# Fitting a minibinder to a Sphingobacterium glyoxalase

The site on this Sphingobacterium glyoxalase poses a problem of mixed chemistry. Its helices expose aromatic and aliphatic side chains among polar and charged ones, so a binder must cover greasy surface without stranding the groups that need water or a partner.

Target sequence: MKRLYVILFLLLFGWDDFASAQATQPKDSLLLAKTFLLDIQRSLSKKQERQQKIVMLDSLINKGKSLDKVFHRSQLSHLSRSFQFILQSLVLYKSDLKIAADSPMERQYLDKNIPLLLKQIDNFRASRR

Starting binder, 63 residues: MSDLEKLFELLSETFDELVPIKDPKEEEREENGEPPSEEELQVREAVKTVMMLAQETANEIAA

Co-folded model of the target and the binder:
Amino acid sequence: MKRLYVILFLLLFGWDDFASAQATQPKDSLLLAKTFLLDIQRSLSKKQERQQKIVMLDSLINKGKSLDKVFHRSQLSHLSRSFQFILQSLVLYKSDLKIAADSPMERQYLDKNIPLLLKQIDNFRASRR
Amino acid sequence: MSDLEKLFELLSETFDELVPIKDPKEEEREENGEPPSEEELQVREAVKTVMMLAQETANEIAA
């Protein structure tokens, strides 16, 4: 009886999450993160009206949420946290635009911290060689 | 553990307290275009501040 209880617990706890985490390598996650961060920079450099920016940010947020699920936090602790902050900055920027607030703080956050995170990713990958 | 690393952990814990694992109702409200409450706006401003401080601390650690 107790062994059946443990098996059911593991099934309910997300068999899919376990399998997904095991398939993802830390190096692959960092390459995906780098590509996404560059995509953010290109997307933000476009001159767009407020509503177009909201649609673009929504797309980027959805991509970022999917990528965040594959991060292996145990080997990427500071990088994973910095990526979560970038994702949260996109969410806050979209929210500010939806209430017609000018949001220079979040744009400045992204402009400063995306390049720094890209550098930290490159440094981490070099140290792992 | 350095003082900067201790500060980063404290700010990260504060961030986690302010931005819990997303409430499905909060995500549903945002998807439906409903405006945030005054309390939600105050929490968002606190999140912006804590996140900025945490990232500045992480940048100093990495420097």

All structures and outcomes here are computed, so every verdict on binding is a prediction rather than a measurement. Each mutant is built from and compared with the incumbent, the best design so far. Mutations are always in the binder.

## R to K at position 44, Q to E at position 55

Problem: Could these mutations strengthen binding?

Solution: No, predicted binding falls sharply, and the model finds no reliable pose. In the incumbent's third helix, R44 lies against target L92, while Q55 hydrogen-bonds to target S82 and rests against F85, Y109 and N113. Glutamate may put a charge where a neutral amide fits, but the two effects cannot be separated.

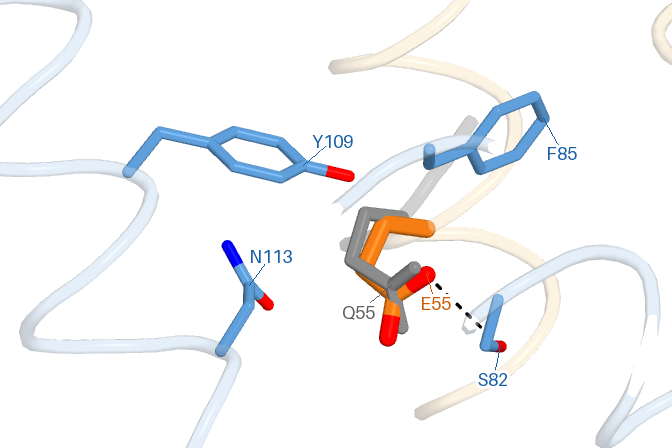
Q to E at position 55 near target S82, F85, Y109 and N113, with the old side chain gray, the new one orange and target residues blue. These views use one predicted model apiece and draw its polar contacts as dashes; the description keeps to bonds found in a majority of the models.

## D to Q at position 16, N to S at position 59

Problem: After these mutations, how does the binder compare with the incumbent?

Solution: It is predicted to bind far worse, with no dependable pose. D16 in the first helix forms a salt bridge with target R81, and N59 in the third hydrogen-bonds to target N113. Glutamine lacks the charge and serine has less reach, so either could be responsible.

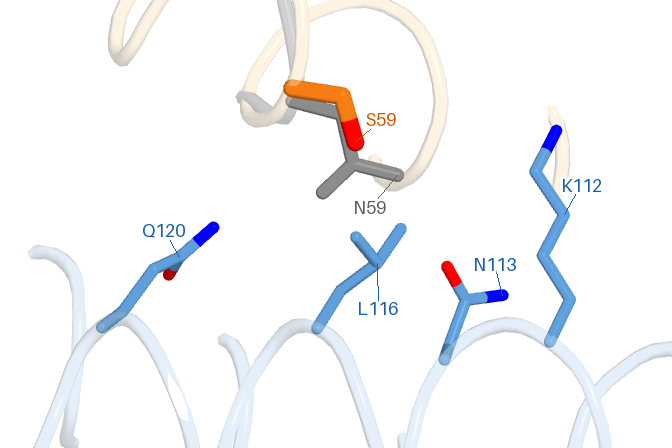
N to S at position 59, overlaid on the earlier pose, near target K112, N113, L116 and Q120.

## T to I at position 49

Problem: Does this mutant gain or lose affinity?

Solution: It gains predicted affinity and becomes the incumbent. Neither side chain at this third-helix position touches the target steadily, and binder E30 loses a backbone hydrogen bond with target K98. Contacts do not explain the gain; a more hydrophobic residue may help the binder's own packing.

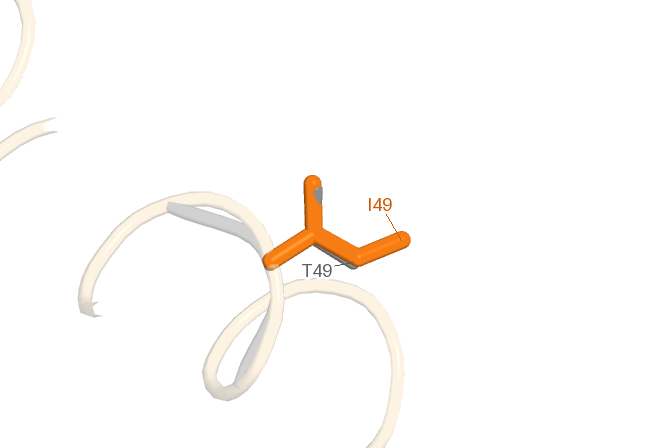
T to I at position 49, with no target residue close enough to draw.

## P to A at position 20

Problem: Which way does this mutation move binding?

Solution: Upward, in the model, and the mutation is kept. Neither residue makes steady target contact, but binder E30 now packs and forms a salt bridge with target K98, and binder R44 reaches target S95. Removing proline may relax the first helix and let other residues settle.

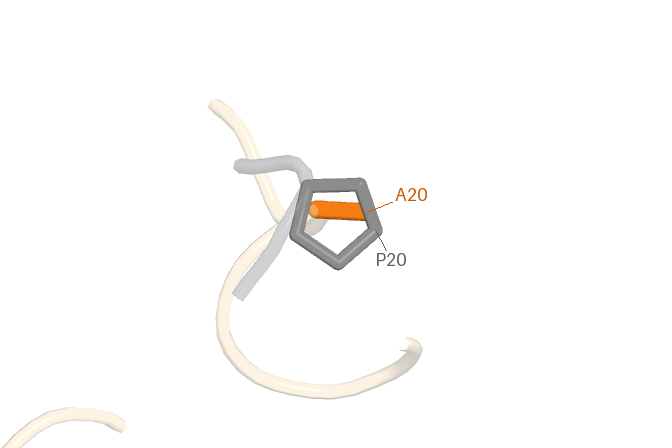
P to A at position 20, with no target residue close enough to draw.

## R to S at position 44

Problem: Could serine here boost binding?

Solution: No, it is predicted to weaken binding greatly. Arginine lies along target L92 and S95, whereas serine only grazes L92. Binder K48 gains a salt bridge to target E106 and binder M52 meets target Y109, without making up the loss. Arginine's long hydrocarbon stem probably supplies useful packing.

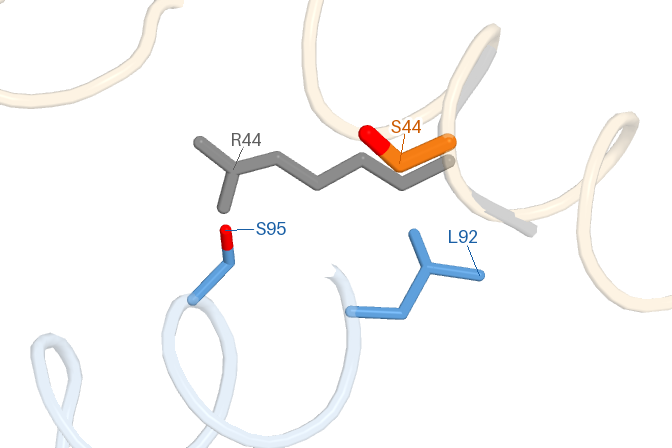
R to S at position 44, beside target L92 and S95.

## E to D at position 30

Problem: How does this mutant compare with the incumbent?

Solution: Its predicted binding is comparable, and the incumbent stays. In the second helix, the shorter aspartate gives up packing against target K98 but keeps the salt bridge, suggesting that the extra length matters little.

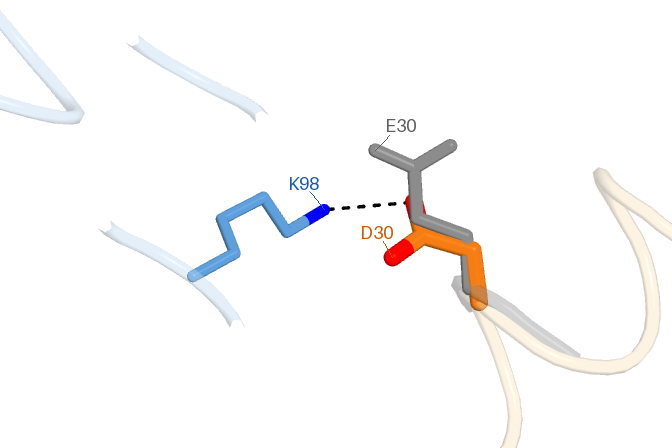
E to D at position 30, beside target K98.

## M to Q at position 51, N to A at position 59

Problem: Is affinity gained or lost with these mutations?

Solution: Much predicted affinity is lost. M51, in the third helix, nestles among target F85, Q88, S89 and Y109. Glutamine still touches F85 and hydrogen-bonds to its backbone and to S89, but leaves Q88 and Y109. Alanine at 59 loses the bond to target N113.

The pose shifts, creating hydrogen bonds to target R81 and S95 but breaking the salt bridge to K98. New polar bonds seem a poor exchange for lost packing, though neither mutation can be blamed alone.

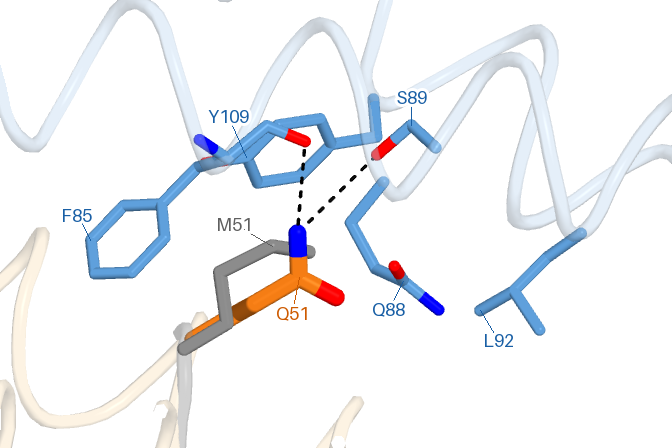
M to Q at position 51, with the old binder overlaid on the new pose, near target F85, Q88, S89, L92 and Y109.

## M to F at position 52

Problem: In which direction does binding move with phenylalanine?

Solution: It stays flat in the model, so methionine remains. Both side chains reach from the third helix to target M105, and the ring apparently adds nothing to that hydrophobic contact.

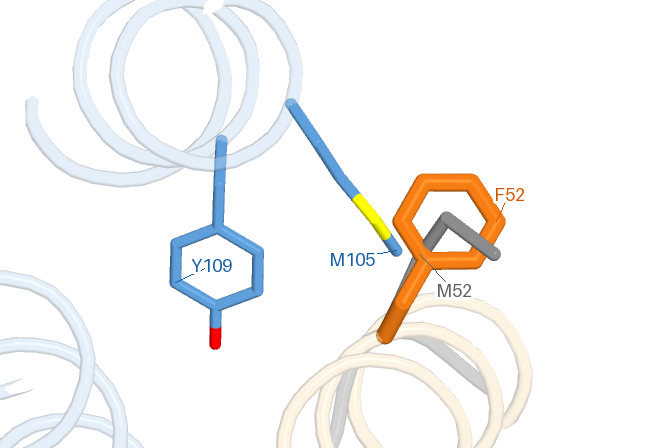
M to F at position 52, near target M105 and Y109.

## S to I at position 12

Problem: Could this mutation tighten binding?

Solution: No, it is predicted to reduce binding. Serine in the first helix sits against target R81. Isoleucine touches F85 as well, but binder N59 loses its hydrogen bond to target N113. The added bulk may nudge the binder out of alignment.

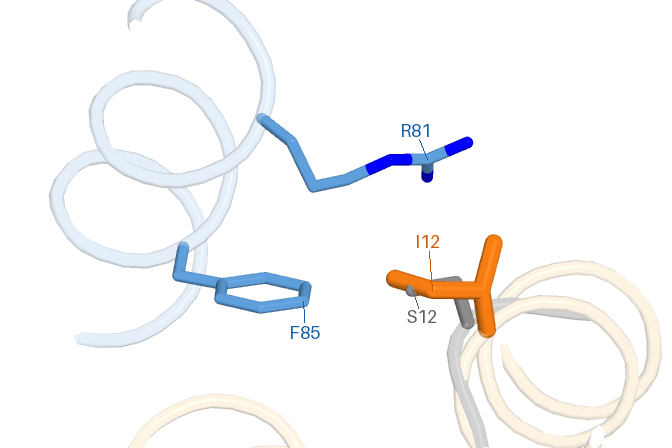
S to I at position 12, beside target R81 and F85.

## A to E at position 62

Problem: With glutamate here, how does the binder measure up?

Solution: It is expected to bind about as well, leaving the incumbent in place. Near the end of the third helix, alanine only brushes target Q120, and glutamate brushes H78 and Q120. The position is probably too peripheral for this charge to matter.

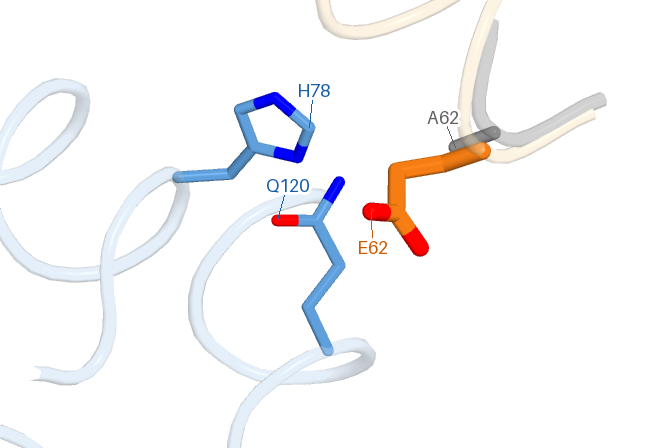
A to E at position 62, near target H78 and Q120.

## V to P at position 47, N to R at position 59

Problem: Does this pair gain or lose affinity?

Solution: It loses heavily in the prediction, and no trustworthy pose emerges. In the incumbent, V47 rests on target Q88 and N59 bonds to target N113. Proline may distort the third helix and arginine may be too long for asparagine's place, but their shares are unknown.

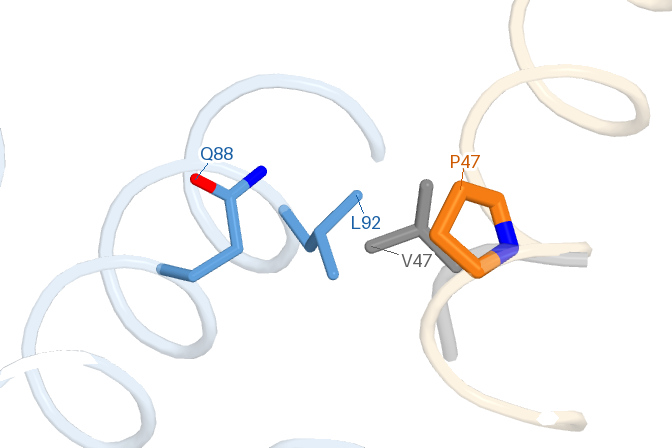
V to P at position 47, overlaid on the earlier pose, near target Q88 and L92.

## K to M at position 48, I to L at position 49

Problem: Where do these mutations take binding?

Solution: Predicted binding stays level, and neither is kept. K48 packs against target L92, M105 and E106 and forms a salt bridge with D96. Methionine loses the bridge, keeps the packing and adds Y109, which binder M52 and Q55 also engage through new interactions. Binder R44 leaves target S95, and position 49 still has no steady target contact. Extra contact with Y109 may offset the lost charge pair.

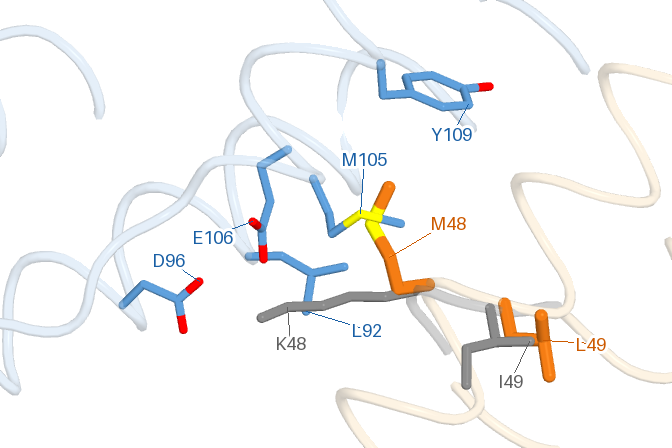
K to M at position 48 and I to L at position 49, near target L92, D96, M105, E106 and Y109.

## F to L at position 15, D to K at position 16

Problem: Could these first-helix mutations improve binding?

Solution: No, predicted binding drops steeply, with no credible pose. In the incumbent, F15 lies against target F85 and Q88, and D16 pairs with target R81. Leucine removes the ring, while lysine sets like charges together. Both are plausible causes.

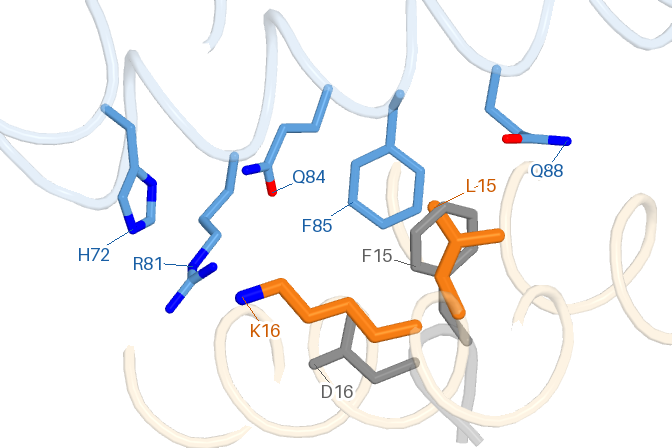
F to L at position 15 and D to K at position 16, near target R81, Q84, F85 and Q88.

## I to V at position 49

Problem: How does valine compare with the incumbent's isoleucine?

Solution: Binding is predicted to be similar, so isoleucine stays. Valine makes a glancing contact with target M105 that isoleucine lacks, and binder E30 stops packing against target K98. Either hydrophobic side chain seems to serve.

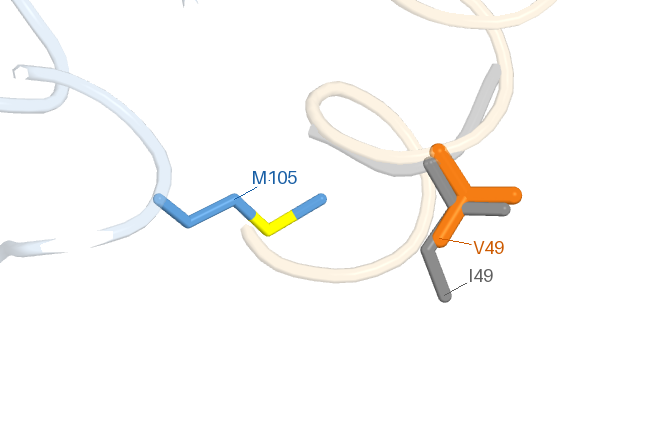
I to V at position 49, near target M105.

## E to K at position 27, E to L at position 45

Problem: Do these mutations raise or lower affinity?

Solution: They raise predicted affinity, and both enter the incumbent. These positions, in the second and third helices, have no steady target contact before or after, and binder E30 loses its packing on target K98. Contacts leave the gain unexplained. Reduced negative charge or a steadier fold may contribute, but neither mutation can claim the credit.

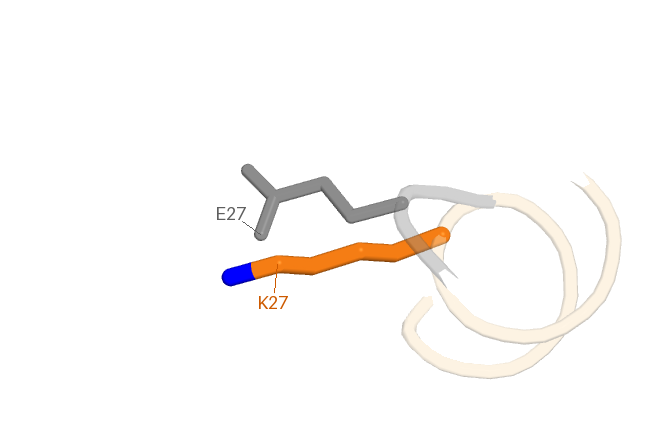
E to K at position 27, with no target residue close enough to draw.

## V to A at position 47

Problem: Which way does binding go with alanine?

Solution: Sharply downward in the model, so valine stays. Valine presses against target Q88, while alanine holds no steady contact. Binder K48 switches its salt bridge from target D96 to E106, and new packing on target H78 and Y109 does not compensate. Valine's bulk probably helps seat the third helix.

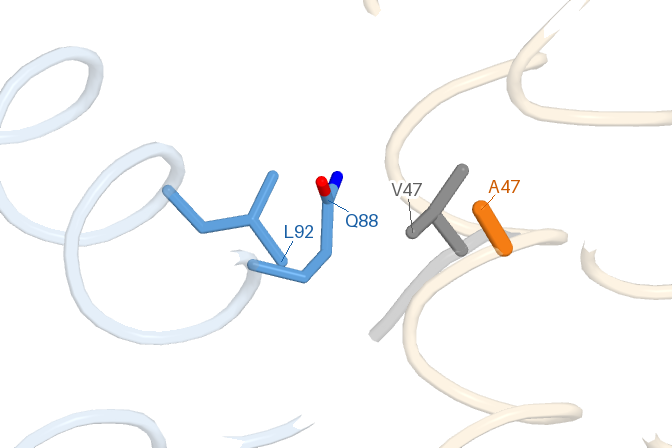
V to A at position 47, near target Q88 and L92.

## The final design

The best design carries P to A at position 20, E to K at position 27, E to L at position 45 and T to I at position 49. It is predicted to bind far better than the start, with a confidently modelled interface.

Final sequence: MSDLEKLFELLSETFDELVAIKDPKEKEREENGEPPSEEELQVRLAVKIVMMLAQETANEIAA

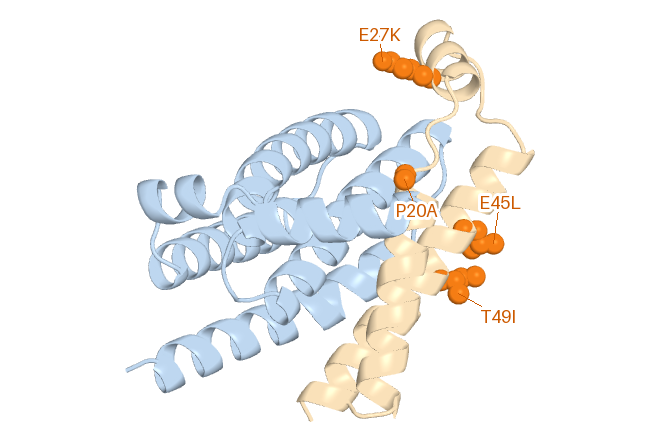
The final complex, with the target pale blue, the binder pale orange and side chains that differ from the start as orange spheres.

## What this target wants

The predictions favor close packing around target F85, Q88, L92 and Y109. The binder supplies it with aromatic F15, branched V47, hydrophobic M51 and the long stems of R44 and K48. Shrinking residue 44 or 47 is costly even alone, while the evidence for 15 and 51 comes from paired mutations.

Around that core, the models favor acids at binder 16 and 30, facing target R81 and K98, and neutral amides at 55 and 59, facing target S82 and N113. Positions 16, 55 and 59 are likewise changed only in pairs. Binder E56 also forms a salt bridge with target K112, though its worth is untested.

Positions 30, 52 and 62 tolerate the substitutions tried, whereas position 12 seems to prefer a small side chain. The predictions argue against stripping packing or polar partners from the core, and probably against helical prolines. Every predicted gain comes from positions without steady target contact, which favors preserving the binding face and refining the helices that support it.